# Fitting a nanobody to a Micrococcales transcriptional regulator

How do you grip a surface where hydrophobic groups sit among charges of both signs? That is the problem posed by this site on a transcriptional regulator from Micrococcales. Its helices mix nonpolar, acidic and basic side chains, while the neighbouring strands are rich in arginine and lysine. A binder has to cover the greasy parts without leaving charges buried and unpaired.

Target sequence: MAHPRHDLDPALMTPVRLSLLAALAEDQELDFATLRDLIEADDSVVSKGIAHLENLGYVKVTKGYAGARPRTWVTSTVKGRRALERHMNALRAIIGAVDTADYTHTHARRPD

Starting nanobody (VHH): EVQLVESGGGLVQAGGSLRLSCVASGIDIEDSMIAWYRQPPGNERDWVATIFAEHIYYADSVKGRFTVSRDNAKNTLYLQMNSLEPEDTATYYCWDEWHDIWGQGTLVTVSS

Predicted complex (target, then binder):
């Protein structure tokens, strides 16, 4: 059985990309400015993070409006939400592997 | 202060080409989300193209005819318009979505 760290998603190992996908996985559509304010990041960092996530198919970018104002909207995809869930499960499993590490099994290799 | 200044508009015959420029100050165009919009006479403003990070998106009506590029050293966004049609007649604007700043626009007239 491989160690659960191998199931971590490298794309989600950055705080910004993890935070962006997590915000969108709440089953909501957000514009870029709202995402920036929510995760407290710089404009360019958000733009590059969304571009990266879109390249992976984790988010979808669409053009729309907020009232009469044009806006660029972002939603998570099924692939993105599943990627986040797998990544979160890998993190939980890493912690669980430490908690359930068999000290007795390791020490049982010692003479009585 | 953030400013966008469009230029390069003019009168062109159908089938011709024209290159518009959008010069930015107060922001780095490389790090921004900038769009081209156009407003045909007597009509609402229509989305043409958007660039952020390495991603460029085009409206279906202009795909294959219009190309966005940028020159980061000159802090300038370009719109190369080829195979122009009379329905491309409009005032063209660049827009910084992060700061909600519009340029003054540049008029393009395509005659038959």
């Amino acid at each position: 059985m491989a160690h659960p760290r191998h199931d971590l998603d490298p794309a989600l190992m950055t705080p910004v990309r993890l935070s962006l996908l997590a915000a969108l996985a709440e089953d909501q559509e957000l514009d870029f400015a709202t995402l920036r304010d929510l995760i407290e990041a710089d404009d360019s960092v958000v733009s590059k993070g969304i571009a990266h996530l879109e390249n992976l198919g984790y988010v979808k970018v669409t053009k729309g409006y907020a009232g009469a104002r044009p806006r660029t909207w972002v939603t998570s995809t099924v692939k993105g939400r599943r990627a986040l869930e797998r990544h979160m499960n890998a993190l939980r499993a890493i912690i669980g592997a430490v908690d359930t590490a068999d000290y007795t099994h390791t020490h049982a290799r010692r003479p009585d | 202060e953030v400013q966008l200044v469009e230029s390069g508009g003019g009168l062109v015959q159908a089938g011709g080409s024209l290159r518009l420029s959008c010069v930015a100050s107060g922001i780095d165009i490389e790090d921004s989300m900038i769009a081209w919009y156009r407003q045909p006479p007597g009509n609402e403003r229509d989305w043409v193209a958007t660039i952020f990070a390495e991603h460029i998106y085009y409206a279906d009506s202009v795909k294959g005819r219009f190309t966005v590029s940028r020159d980061n050293a000159k802090n300038t966004l370009y719109l190369q318009m080829n195979s122009l049609e009379p329905e491309d007649t409009a005032t063209y604007y660049c827009w910084d979505e992060w700061h909600d700043i519009w340029g003054q626009g540049t008029l393009v007239t395509v005659s038959s």

Every structure and outcome here is computed, with no assay behind it. Residues are numbered sequentially along each chain, not by an antibody scheme. Mutations are always in the binder, and each design is built on and compared with the best so far, called the working design.

## 1. F52G/Y57F

After F52G/Y57F, the binder is predicted to bind far more loosely. In CDR2, F52 originally lies against target F32, S47, I50, A51 and V61, while Y57 hydrogen-bonds to target E54. The pair removes a broadly contacting ring and a hydroxyl, and no reliable binding mode emerges. Losing the ring looks costlier, but the two changes are not separated.

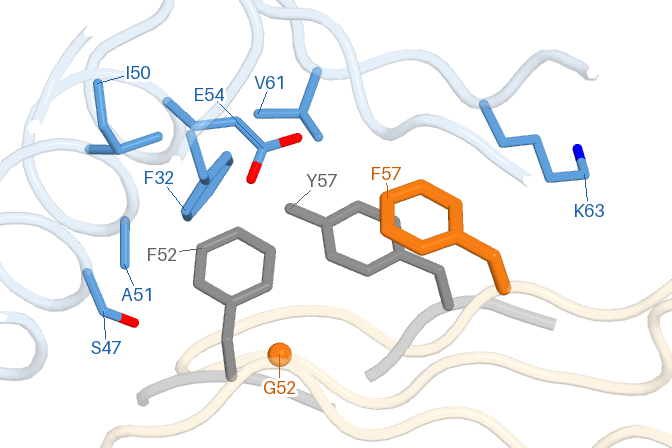
F52G/Y57F near target F32, I50, E54 and V61, with old side chains gray, new ones orange and target residues blue. The close-ups each come from a single predicted structure, whose polar contacts are dashed; only those that persist from model to model count as bonds in the text.

## 2. D100L

With D100L introduced, the predicted affinity falls. D100 in CDR3 forms a salt bridge with target R69. Leucine is similar in size but cannot pair with arginine, which probably explains why the binder's placement becomes uncertain.

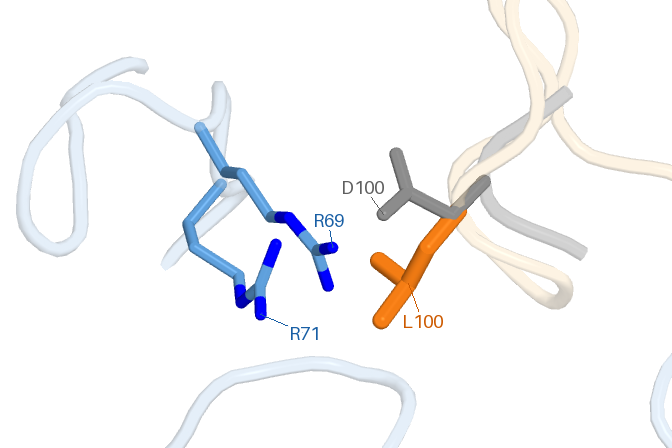
D100L beside target R69 and R71.

## 3. D100E

The computed affinity conferred by D100E exceeds that of the working design. Glutamate keeps the charge and adds a methylene, so it bridges to target R71 as well as R69. That reach seems to outweigh a lost hydrogen bond between binder W98 and target S47. D100E is carried forward.

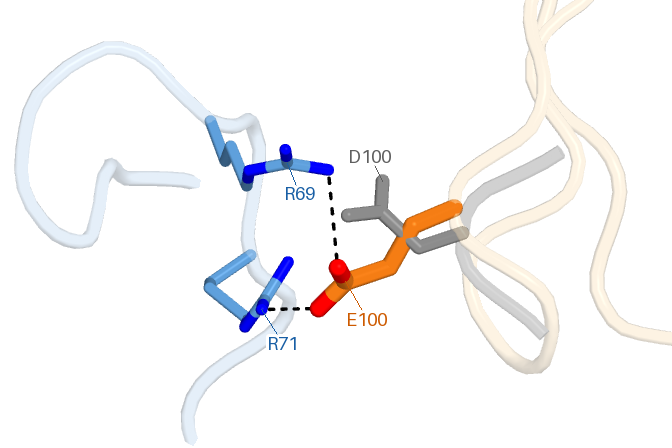
D100E with target R69 and R71.

## 4. Y57D

Introducing Y57D raises the binder's predicted affinity. The CDR2 tyrosine touches target V61 and hydrogen-bonds to target E54, whereas aspartate makes no lasting contact. Elsewhere, binder W98 regains its hydrogen bond to target S47, and binder H55 loses those to target N55 and the A51 backbone. These contacts do not readily explain the gain. Y57D joins the working design.

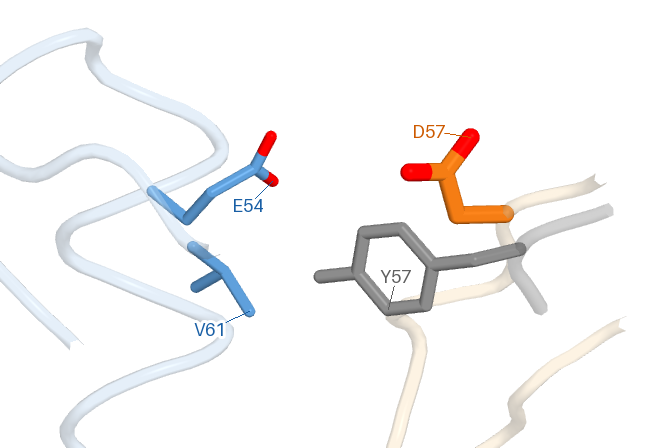
Y57D near target E54 and V61.

## 5. A53I

After A53I, the binder is expected to bind more loosely. This CDR2 alanine rests against target K48. Isoleucine also touches target S47 and A51, but binder H55 no longer lies against target E54. The branched side chain may be nudging the loop away from the helix, so extra contact need not mean a better fit.

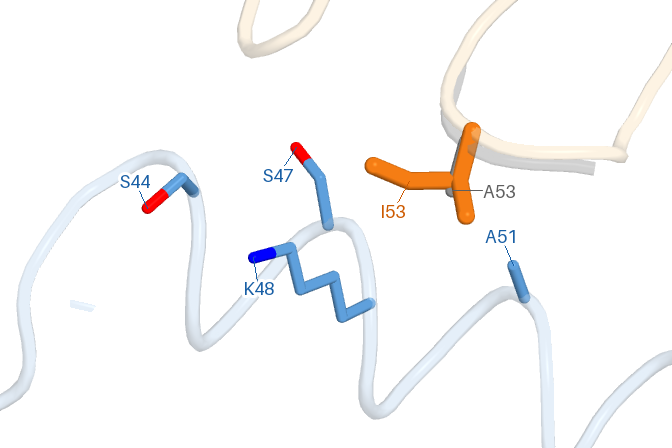
A53I beside target S47, K48 and A51.

## 6. A53L

With A53L introduced, the modelled affinity drops sharply. Where alanine fits against the helix at target K48, leucine leaves the complex without a dependable arrangement. Together with isoleucine, this suggests there is little room for a bulky hydrophobe.

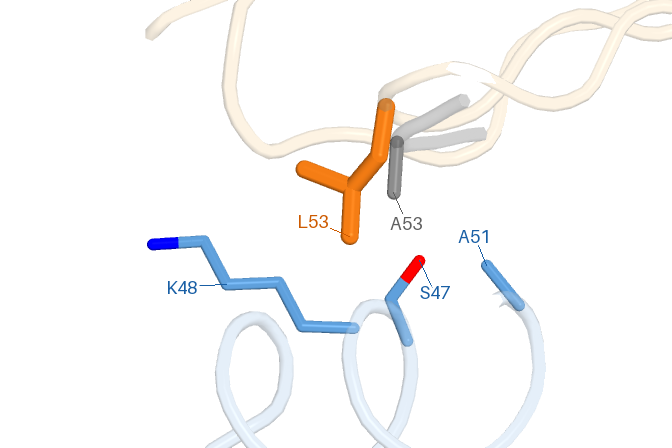
A53L near target S47, K48 and A51.

## 7. S32A/D57W

The predicted affinity conferred by S32A/D57W trails that of the working design by a wide margin. Binder position 32, in CDR1, makes no stable target contact as serine or alanine. Tryptophan replaces the noncontacting D57 and reaches target V61, K63 and T72, while binder F52 loses target V61 and binder H55 loses its packing against target E54. The indole may be displacing better contacts, although the pair does not isolate it.

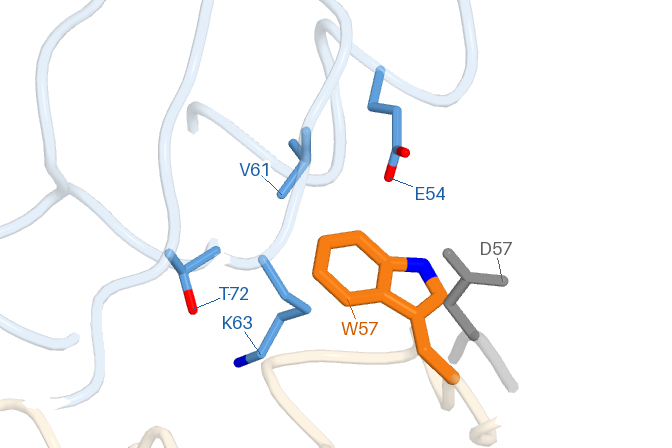
D57W among target E54, V61, K63 and T72.

## 8. W98A

Introducing W98A greatly lowers the predicted affinity. This CDR3 tryptophan covers target F32, R36, D43 and V46 and hydrogen-bonds to target S47. A methyl group can do little of that, and the binder finds no convincing position. W98 looks like an anchor.

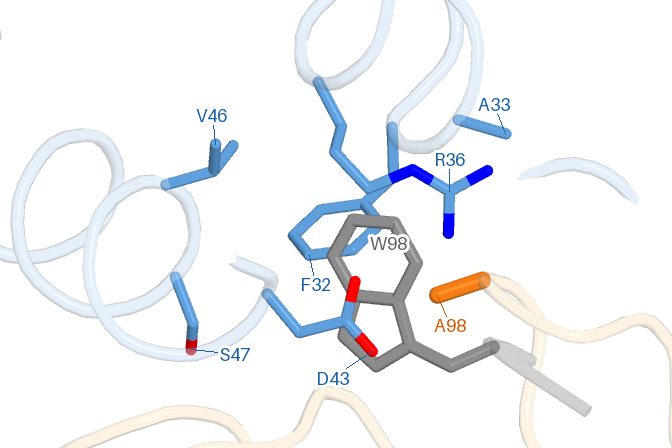
W98A facing target F32, R36, D43, V46 and S47.

## 9. W95V

After W95V, the binder is predicted to bind much more loosely. W95, at the base of CDR3, contacts only target P70, as do framework residues Y37 and W102. With valine, the binding mode is unresolved. Proline stacks well against aromatic rings, so valine probably breaks up this cradle, though tryptophan may also support the loop.

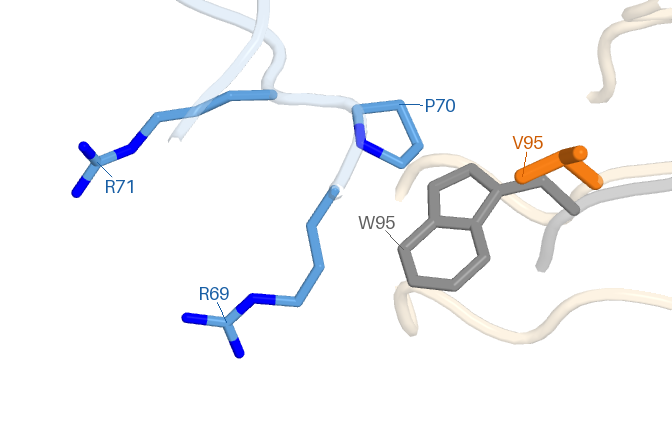
W95V beside target R69, P70 and R71.

## 10. E97Y

With E97Y introduced, the computed affinity falls steeply. E97 in CDR3 touches target R71 and hydrogen-bonds to both the side chain and backbone of target T72. Tyrosine adds contact with target K63 and P70 but loses those bonds.

The rest of the interface shifts too. Binder D31 gains hydrogen bonds to target S44 and S47, but binder M33 and F52 both leave target F32. The carboxylate probably holds an alignment that a ring cannot.

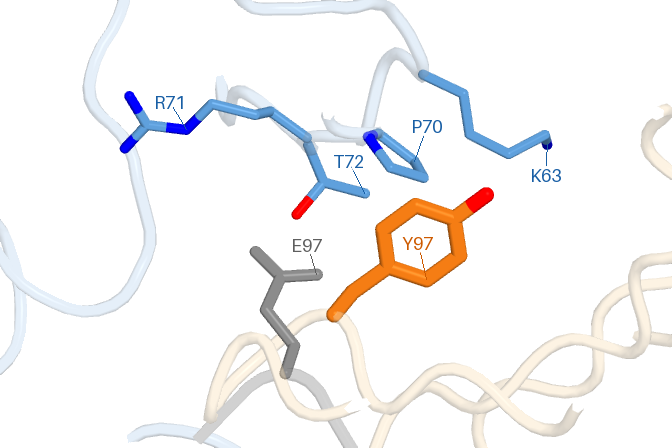
E97Y with target K63, P70, R71 and T72.

## 11. S32A/W98Y

The predicted affinity conferred by S32A/W98Y exceeds that of the working design. Like tryptophan, Y98 covers target F32, R36 and D43 and hydrogen-bonds to target S47. It trades target V46 for A33 and adds a hydrogen bond to the D43 backbone. Binder position 32 still has no persistent contact. Tyrosine's mix of ring and hydroxyl is a plausible source of the gain, but an indirect effect of S32A cannot be excluded. Both are carried forward.

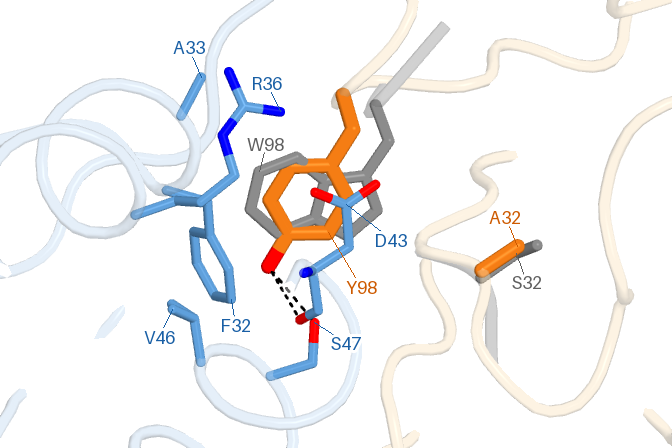
W98Y and S32A, shown with target F32, A33, R36, D43 and S47.

## 12. D57W/Y98A

Introducing D57W/Y98A lowers the expected affinity substantially. It puts bulk at a CDR2 position that has no target contact and strips the CDR3 ring from target F32 and R36. The complex has no well-defined geometry. Alanine at 98 was damaging alone in design 8, so this says little about D57W.

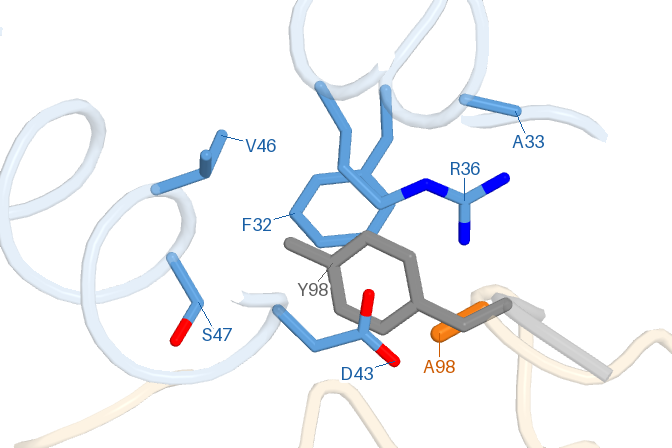
Y98A near target F32, R36, D43 and S47.

## 13. Y98E

After Y98E, the binder is predicted to bind far more loosely. Target R36 might seem a natural partner for glutamate, but E98 contacts only target D43, placing like charges together. The ring's wider coverage and both hydrogen bonds disappear. A new contact between binder H55 and target V61 evidently does not compensate.

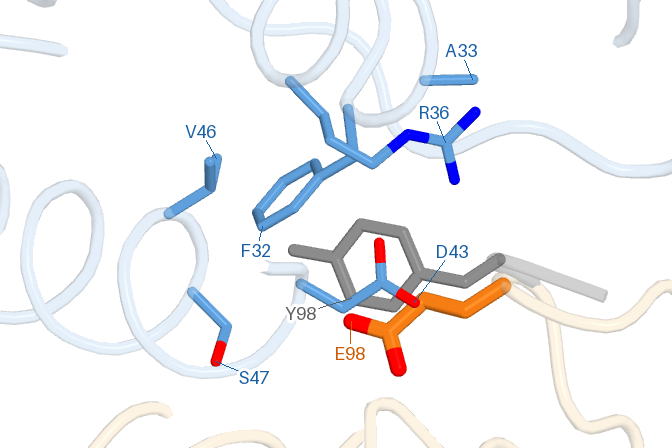
Y98E among target F32, R36, D43 and S47.

## 14. Y98N

With Y98N introduced, the predicted affinity falls. Asparagine also retains only target D43 and loses tyrosine's hydrogen bonds, while binder E54 picks up target A51 and binder H55 reaches target V61. The setback is smaller than with glutamate, which fits a cost for losing the ring and a further cost for charge repulsion.

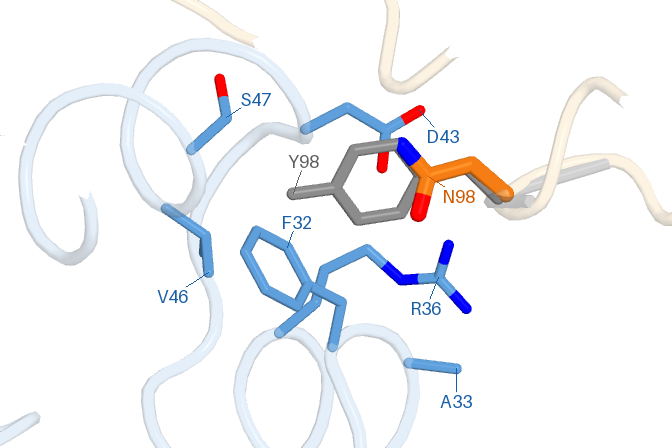
Y98N among target F32, R36, D43 and S47.

## 15. M33V

The modelled affinity conferred by M33V roughly equals that of the working design. In CDR1, methionine spans target F32 and T72, while the shorter valine keeps only F32. Binder D31 gains hydrogen bonds to target S44 and S47, which may offset the loss. The working design keeps M33.

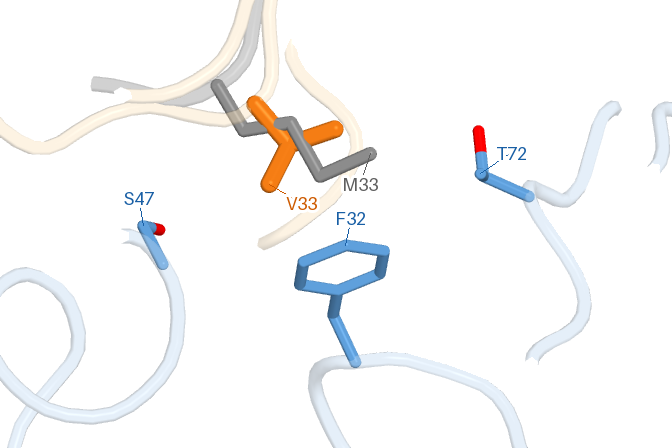
M33V near target F32, S47 and T72.

## 16. A53L/Y98A

Introducing A53L/Y98A sharply lowers the predicted affinity. Leucine replaces the small CDR2 residue lying against target S47 and K48, and alanine removes the CDR3 ring and its hydrogen bonds. No credible docking remains. Each substitution was harmful alone, and there is no sign that bulk in one loop makes up for a gap in another.

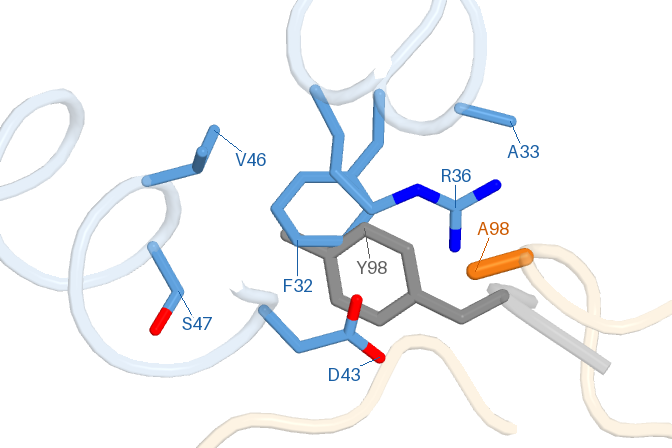
Y98A facing target F32, R36, D43 and S47.

## 17. A53L/D57W

After A53L/D57W, the binder is expected to bind much more loosely. Both mutations enlarge CDR2, one against target S47 and K48 and the other at a position without target contact, and the binder's orientation becomes unclear. Crowding is plausible, but A53L alone could account for the result.

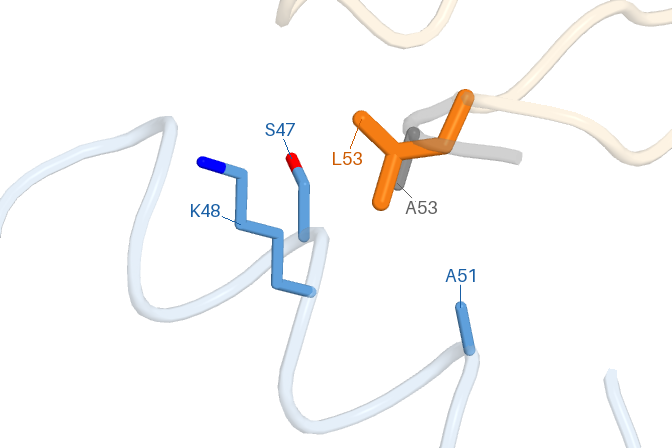
A53L beside target S47, K48 and A51.

## 18. F52D

With F52D introduced, the computed affinity falls a long way. Aspartate replaces the CDR2 ring that covers target F32, S47, I50, A51 and V61, and no trustworthy complex results. This mostly nonpolar patch offers little to repay stripping water from a carboxylate. Together with design 1, it suggests that hydrophobic bulk matters here.

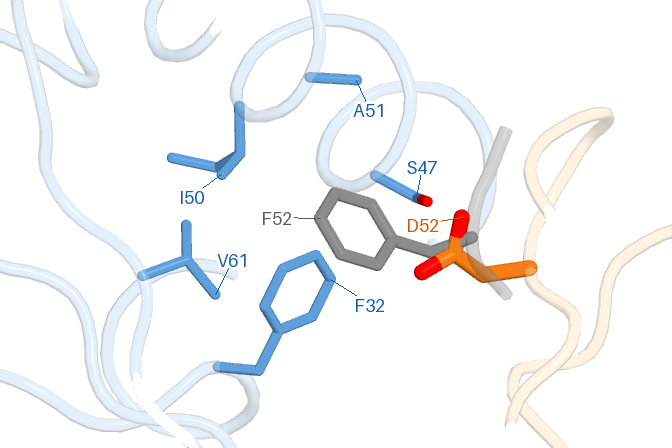
F52D facing target F32, S47, I50, A51 and V61.

## The best design and what the target wants

The best design is number 11, which carries S32A/Y57D/W98Y/D100E. It is predicted to bind far better than the starting nanobody, with a confidently modelled interface.

Final sequence: EVQLVESGGGLVQAGGSLRLSCVASGIDIEDAMIAWYRQPPGNERDWVATIFAEHIDYADSVKGRFTVSRDNAKNTLYLQMNSLEPEDTATYYCWDEYHEIWGQGTLVTVSS

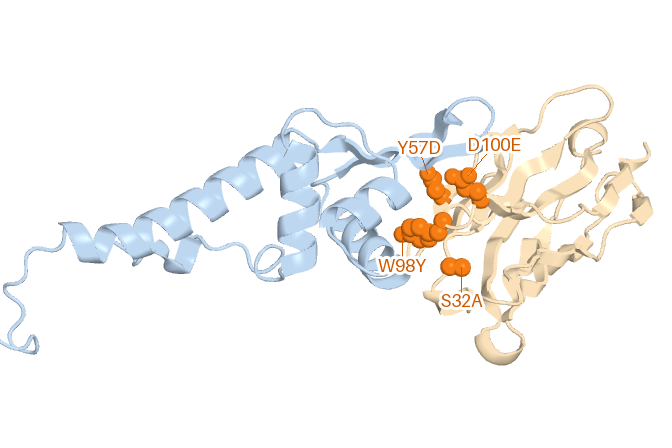
The final complex, with the target pale blue, the binder pale orange and side chains that differ from the start as orange spheres.

The predictions favor three aromatic anchors on the binder. F52 covers the hydrophobic patch formed by target F32, I50, A51 and V61, and W95 meets target P70. Position 98 needs a ring that can also hydrogen-bond to target S47, with tyrosine in the best design and tryptophan a workable alternative.

Along the target's basic strand, they favor well-placed acids: binder E97 to hydrogen-bond with target T72, and E100 to reach both target R69 and R71. Binder position 53 does best as alanine, and 57 does better as aspartate than as tyrosine despite making no steady contact. Position 33 accepts methionine or valine, while the contribution of A32 remains unresolved.

The predictions argue against removing an anchor ring, putting an acid on the hydrophobic patch or beside target D43, and replacing the CDR3 acids with leucine at 100 or tyrosine at 97. They also discourage extra bulk at binder position 53 and probably tryptophan at 57, where new contacts come with the loss of existing ones.